The target was ribosome-binding factor A from Borreliaceae, a bacterial protein that helps the small ribosomal subunit mature. Its binding site spanned two helices, a strand and neighbouring loops.

Target sequence: MYKNIKKFKLESFIAQEIGNLIVSGGIKDPRIHSFLTVVKVEFSKDLINAKVFMGSIKEGASLDNAVKALNNAKGFIQSQIIKRIKVRSTPKLLFVKDDSLSKSFYVNKLIEGLNTTREN

Starting sequence of the 71-residue minibinder: SEEEKEKEMFKLLEEAAELMEEAEDADPKERKKVRKKFKKLKKKFEKLKEHSNALFITLLAMINYWIKKLQ

Predicted structure:
Amino acid sequence: MYKNIKKFKLESFIAQEIGNLIVSGGIKDPRIHSFLTVVKVEFSKDLINAKVFMGSIKEGASLDNAVKALNNAKGFIQSQIIKRIKVRSTPKLLFVKDDSLSKSFYVNKLIEGLNTTREN
Amino acid sequence: SEEEKEKEMFKLLEEAAELMEEAEDADPKERKKVRKKFKKLKKKFEKLKEHSNALFITLLAMINYWIKKLQ
Repeated sequence: MYKNIKKFKLESFIAQEIGNLIVSGGIKDPRIHSFLTVVKVEFSKDLINAKVFMGSIKEGASLDNAVKALNNAKGFIQSQIIKRIKVRSTPKLLFVKDDSLSKSFYVNKLIEGLNTTREN
Repeated sequence: SEEEKEKEMFKLLEEAAELMEEAEDADPKERKKVRKKFKKLKKKFEKLKEHSNALFITLLAMINYWIKKLQ
């Protein structure tokens, strides 16, 4: 089964540019911290809209405020993506919180806790 | 197995978070040491061969940024 190559390339470009803006401090908002990462991107059928699922690689970091800040800056982010990859337009971005990394960290900690409580 | 790959990915994510904290607080004399740690982390990520997902792409972009910044 063949994947849609155009959609796959667009996801990669969006993720890469958002990651670069976050880590470089390209978005001037103190709620956007460098531990944010893109977990996945879901496109509408017509590719007009894109939902960007945001997580954090650091447990406990405020994700709600960061997502709010990203949505406030989505126009700027969209313009940087257009400029960088030289396309006519990008999907309209909506940033949402994703709990999958937090849940995975919790499960891994439970497994480690069980191992450390076992006798040698 | 896929479970072992996922476990390794989260271990590397925790390592990345720790290195980022270390890099943000690094004195000029510590920069070379921290940069070397990022280079080692990059090699571990590249061995996982998860080329196509957004999480891998964004984390690799972060690692490359720090390798350049700490140069």

The binder's first helix lay against target Phe35, Ile57 and Phe105, while its third followed the target strand at Val38 and the helix running through Ala15 and Val23. All structures and binding outcomes here were predicted by computation, and none was measured. Each mutant was built from and compared with the parent sequence, the best design up to that point.

## Leu55 to Phe, Thr58 to Leu

Substituting Leu55 to Phe and Thr58 to Leu in the binder's third helix was predicted to weaken binding greatly. Leu55 had rested on target Thr37 and Leu101 and formed a backbone hydrogen bond with Val38, while Thr58 hydrogen-bonded to target Thr37. The mutant could not be placed reliably, perhaps because larger side chains crowded the strand.

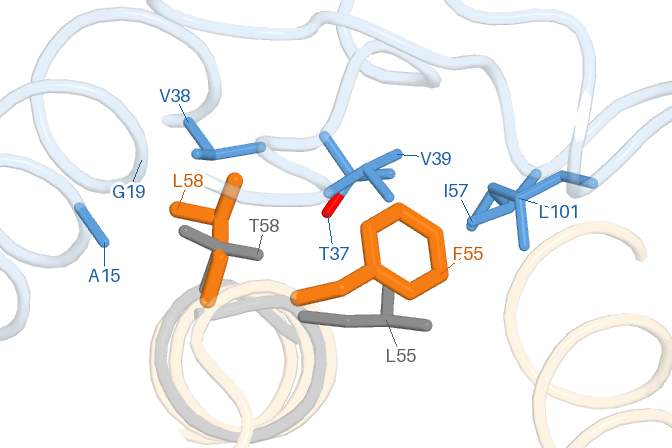
Leu55 to Phe and Thr58 to Leu, overlaid on the parent pose near target Thr37, Val38 and Leu101, with old side chains gray, new ones orange and target residues blue. Throughout, dashed lines are the polar contacts of just the one model drawn; the text counts only contacts that most of the models share.

## Ala17 to Glu, Ala54 to Tyr

With Ala17 to Glu and Ala54 to Tyr, the binder was far less likely to bind, by the model. Ala17 had sat against target Phe35 and Ile57, an unpromising place for a charge. Ala54 had only grazed target Glu11 and the strand, but there may have been no room for a ring. No dependable pose emerged.

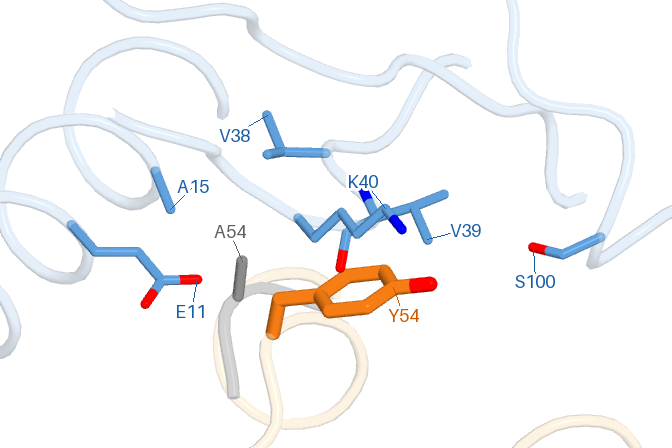
Ala54 to Tyr, overlaid on the parent pose near target Glu11, Val38 and Lys40.

## Ala54 to Gly, Leu59 to Phe

Ala54 to Gly with Leu59 to Phe was predicted to be strongly deleterious. The complex was too uncertain to show new contacts. Glycine may have loosened the start of the third helix, or phenylalanine may have fitted poorly where leucine had met target Ile57.

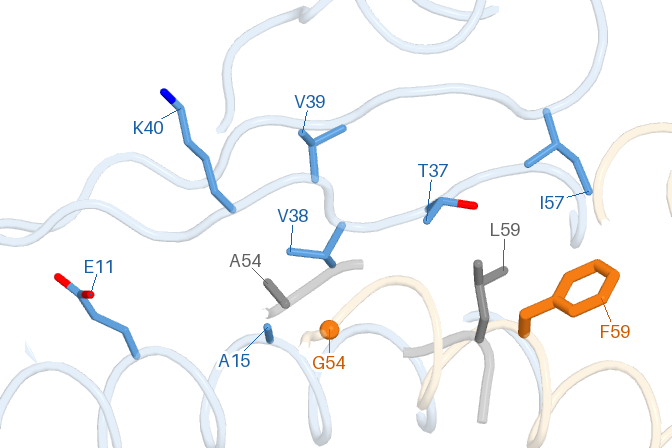
Ala54 to Gly and Leu59 to Phe, with target Val38, Lys40 and Ile57.

## Ala54 to Pro, Ala61 to Val

Predicted affinity rose with Ala54 to Pro and Ala61 to Val. Both alanines had scarcely reached the target. Pro54 now nestled against target Glu11, Val38, Val39 and Lys40, and Val61 against target Gln16, Gly19 and Asn20. Modest additions of bulk plausibly filled gaps, and proline often suits a helix's first turn. Both substitutions entered the parent sequence.

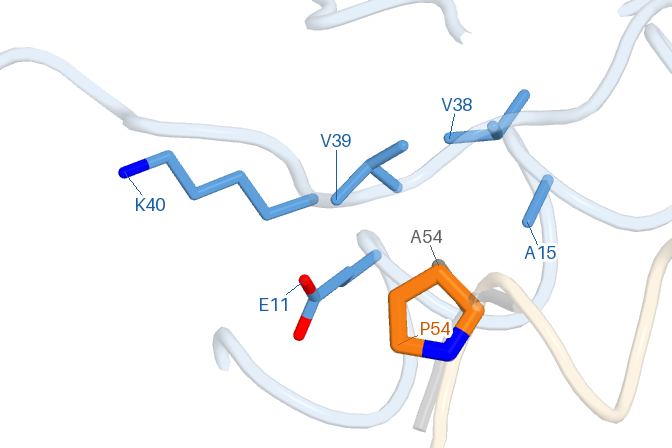
Ala54 to Pro, with target Glu11, Val38, Val39 and Lys40.

## Phe10 to Leu, Val61 to Asn

Combining Phe10 to Leu with Val61 to Asn sharply lowered predicted affinity. Phe10, in the first helix, had covered target Leu101, Ser104 and Phe105. Asn61 put a polar amide where valine had fitted against target Gly19. The mutant had no credible pose, and this pairing alone could not separate the two effects.

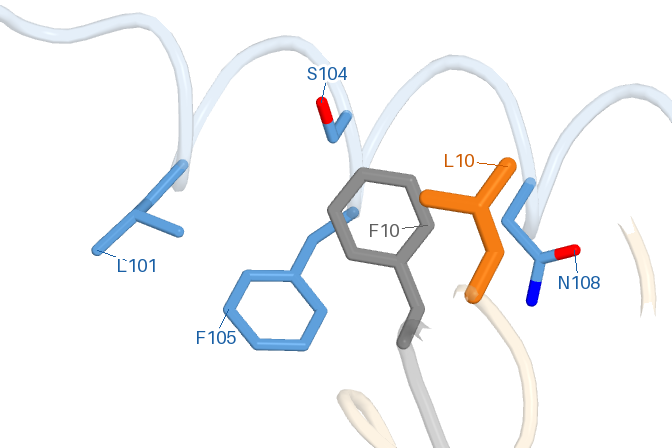
Phe10 to Leu, with target Leu101, Ser104 and Phe105.

## Glu24 to Met

Glu24 to Met, in the first helix, was predicted to strengthen binding. Glutamate had hydrogen-bonded to target Ser34, whereas methionine lay against target Phe35. Covering the aromatic ring was apparently worth more than that hydrogen bond, and Met24 was carried forward.

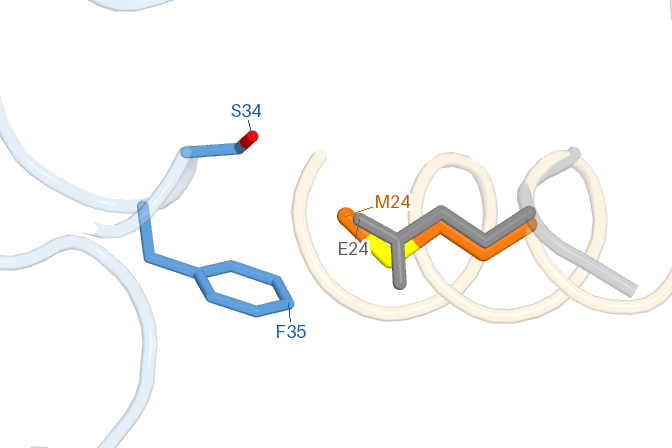
Glu24 to Met, with target Ser34 and Phe35.

## Val61 to Ser

The Val61 to Ser mutant was less likely to bind, by the model. Serine only brushed target Gln16 and Asn20 and no longer reached Gly19. Binder Thr58 gained a hydrogen bond to the backbone of target Ala15, but binder Pro54 lost its packing on target Val38 and Lys40. Valine's nonpolar bulk probably helped seat the helix, and it was retained.

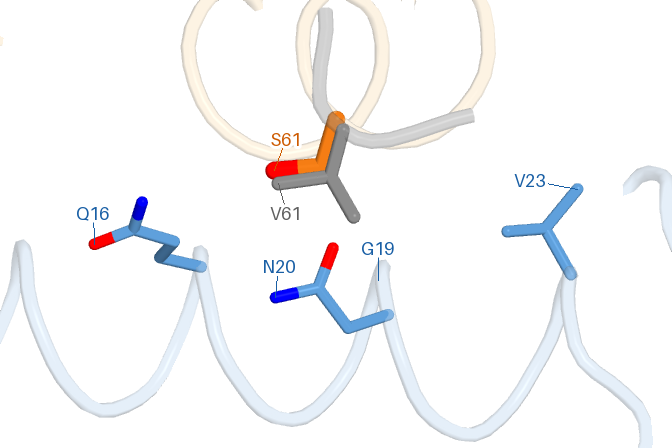
Val61 to Ser, with target Gln16, Gly19 and Asn20.

## Glu21 to Gln, Thr58 to Arg

Glu21 to Gln together with Thr58 to Arg was predicted to weaken binding severely. Glutamine could not preserve Glu21's salt bridge with target Lys58. Arginine was long and charged for a space where threonine had fitted among target Ala15, Gly19, Thr37 and Val38, hydrogen-bonding to the last two. Either could explain why no clear pose was found.

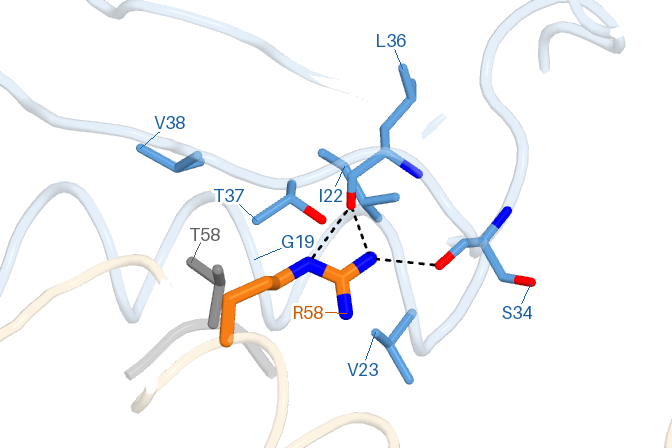
Thr58 to Arg, with target Gly19, Thr37 and Val38.

## Glu21 to Ala, Leu59 to Gly

Predicted affinity fell steeply for Glu21 to Ala with Leu59 to Gly. The substitutions removed the side chains that had met target Phe35, Lys58 and Ile57, again eliminating the salt bridge. Glycine may also have destabilized the third helix. The binder's placement was left unresolved.

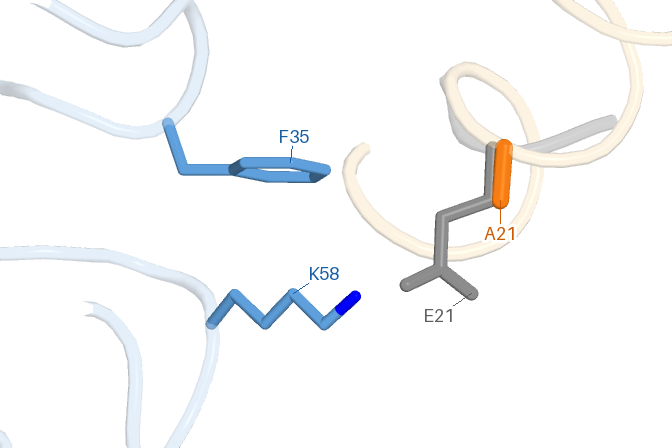
Glu21 to Ala, overlaid on the parent pose near target Phe35 and Lys58.

## Phe10 to Leu, Leu13 to Gln

Phe10 to Leu with Leu13 to Gln was predicted to be neutral. Leu10 kept only a glancing contact with target Phe105, while Gln13 settled on target Ile57, which Leu13 had hardly reached. The parent sequence stood. Tolerance of Leu10 here suggested that Asn61 was the larger problem in the earlier pairing.

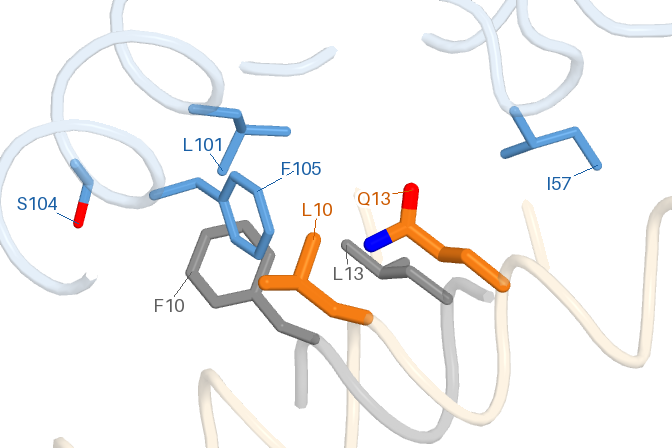
Phe10 to Leu and Leu13 to Gln, with target Ile57, Leu101 and Phe105.

## Met24 to Lys, Leu55 to Val

Met24 to Lys and Leu55 to Val left predicted affinity essentially unchanged. Lys24 made no lasting contact, and binder Met20 came away from target Ser34 and Phe35. Val55 kept the backbone hydrogen bond with target Val38, added one to Thr37 and packed against Val39. Gains on the strand may have offset losses at the loop. Neither substitution was kept.

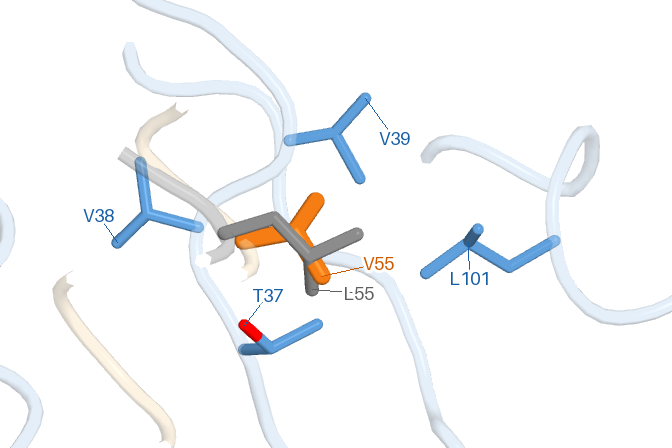
Leu55 to Val, with target Thr37, Val38, Val39 and Leu101.

## Phe10 to Ile, Ile57 to Thr

A mutant carrying Phe10 to Ile and Ile57 to Thr was about as likely to bind as the parent, by the model. Ile10 still met target Ser104 and Phe105 but not Leu101. Binder Thr57 held target Ala15 and Gln16 but not Ser12. Smaller branched side chains seemed adequate, though the parent sequence was retained.

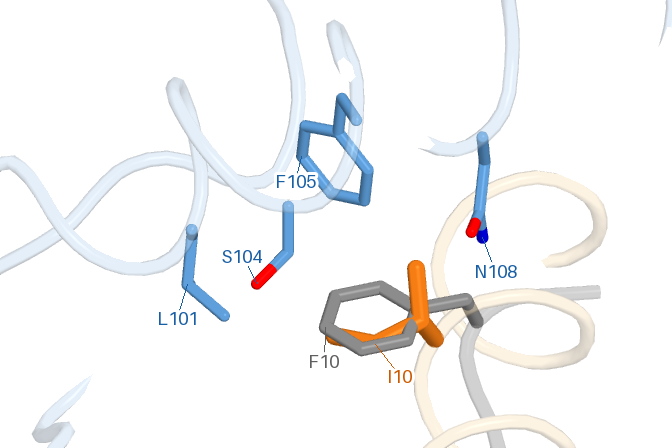
Phe10 to Ile, with target Leu101, Ser104 and Phe105.

## Leu13 to Ile, Ser52 to Pro

Leu13 to Ile with Ser52 to Pro was predicted to be beneficial. Ile13 made firmer contact with target Ile57. In the loop before the third helix, Ser52 had by now only skimmed target Ser12, whereas Pro52 lay on target Phe8. These nonpolar contacts may have outweighed binder Thr58's loss of its hydrogen bond to target Thr37 and its packing on Ala15 and Val38. Both were carried forward.

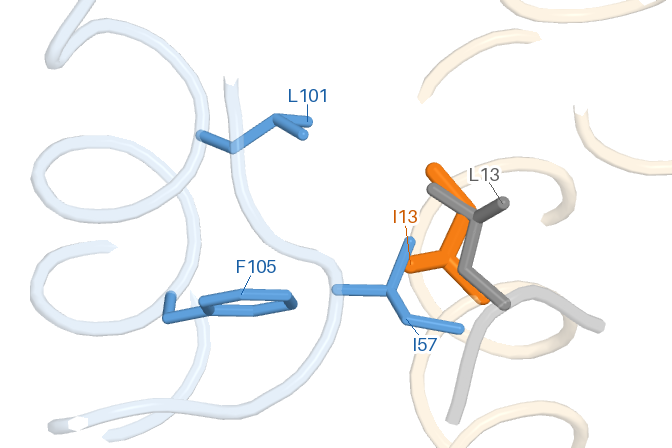
Leu13 to Ile, with target Ile57, Leu101 and Phe105.

## Met20 to Gln, Glu21 to Arg

Met20 to Gln and Glu21 to Arg made the binder much less likely to bind, by the model. Met20 had covered target Ser34 and Phe35, and glutamine was more polar. Arg21 replaced the partner of target Lys58 with a like charge, which probably repelled it. No trustworthy pose was obtained.

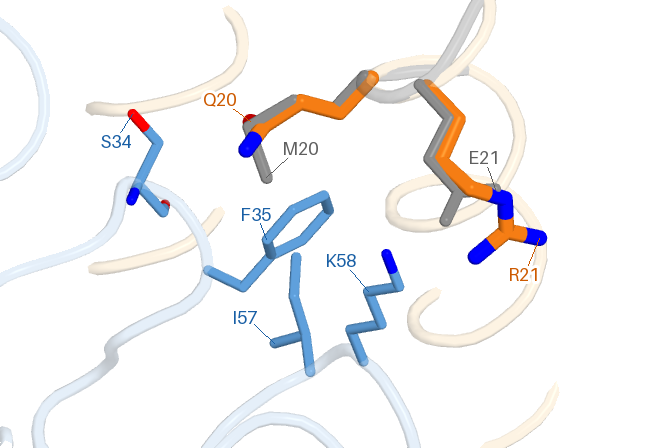
Met20 to Gln and Glu21 to Arg, overlaid on the parent pose near target Ser34, Phe35 and Lys58.

## His51 to Glu, Asn53 to Thr

The loop substitutions His51 to Glu and Asn53 to Thr were predicted to be neutral. Neither position engaged the target consistently before or after, which likely explains the tolerance. The parent sequence was unchanged.

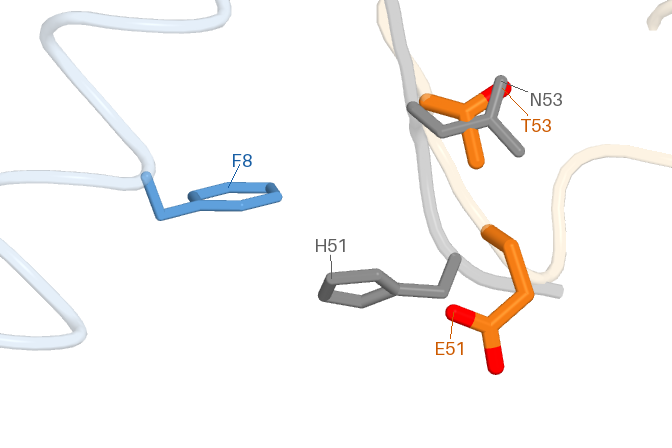
His51 to Glu and Asn53 to Thr, with target Phe8.

## Phe10 to Ile, Glu14 to Gln

Phe10 to Ile with Glu14 to Gln raised predicted affinity. In this parent, Phe10 had lain on target Ser104 and Asn108, while Ile10 met Ser104 and Phe105. Gln14 kept glutamate's contact with target Phe105 but removed a negative charge near target Glu112. Relief of that repulsion was a plausible cause, although neither substitution was tested alone. Both were adopted.

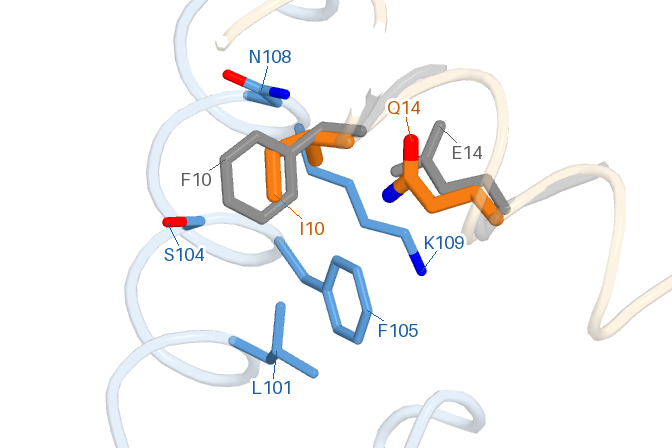
Phe10 to Ile and Glu14 to Gln, with target Ser104, Phe105 and Asn108.

## Ile57 to Tyr, Val61 to Asn

Ile57 to Tyr with Val61 to Asn was predicted to be highly deleterious. Binder Ile57 had packed against target Ser12, Ala15 and Gln16, but tyrosine found no stable contact. Asn61 traded valine's packing for a hydrogen bond to target Gln16, and binder Pro54 came away from target Glu11, Val38 and Lys40. The third helix appeared to sit less snugly, and the mutant was dropped.

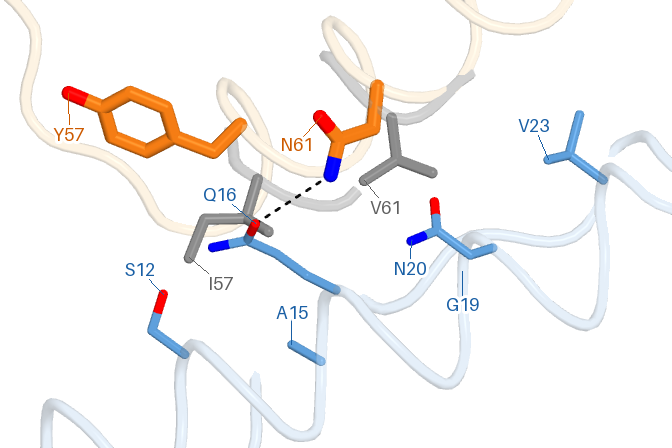
Ile57 to Tyr and Val61 to Asn, with target Ser12, Gln16, Gly19 and Asn20.

## What the predictions favored

The best design combined Ile10, Ile13, Gln14, Met24, Pro52, Pro54 and Val61. Its interface was modelled with confidence, and it was predicted to bind far better than the starting design.

Final sequence: SEEEKEKEMIKLIQEAAELMEEAMDADPKERKKVRKKFKKLKKKFEKLKEHPNPLFITLLVMINYWIKKLQ

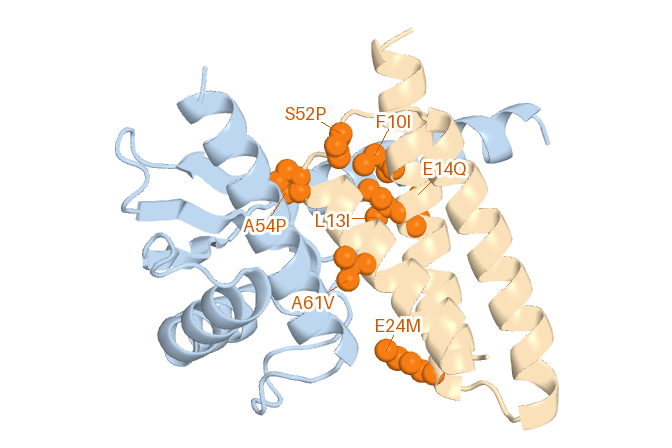
The final complex, with the target pale blue, the binder pale orange and side chains that differ from the start as orange spheres.

Along the binder's third helix and preceding loop, the predictions favored compact side chains: proline at 52 against target Phe8, proline at 54 and leucine or valine at 55 against the strand, isoleucine or threonine at 57, threonine at 58, and valine at 61 against target Gly19. Binder Met62 and Tyr65 covered target Val23 but were never varied.

Along the first helix, they favored nonpolar cover for target Phe105, Ile57 and Phe35, supplied by binder Ile10, Ile13, Ala17, Met20 and Met24. They also favored uncharged glutamine at 14, near target Glu112, and glutamate at 21 to pair with target Lys58.

The choices to avoid were serine or asparagine at binder position 61, aromatics at 54, 55 or 57, longer side chains at 58, a charge at 17, and loss of Glu21 or Leu59. Apart from Ser61, these were tested only in pairs, so their individual predicted costs remained uncertain.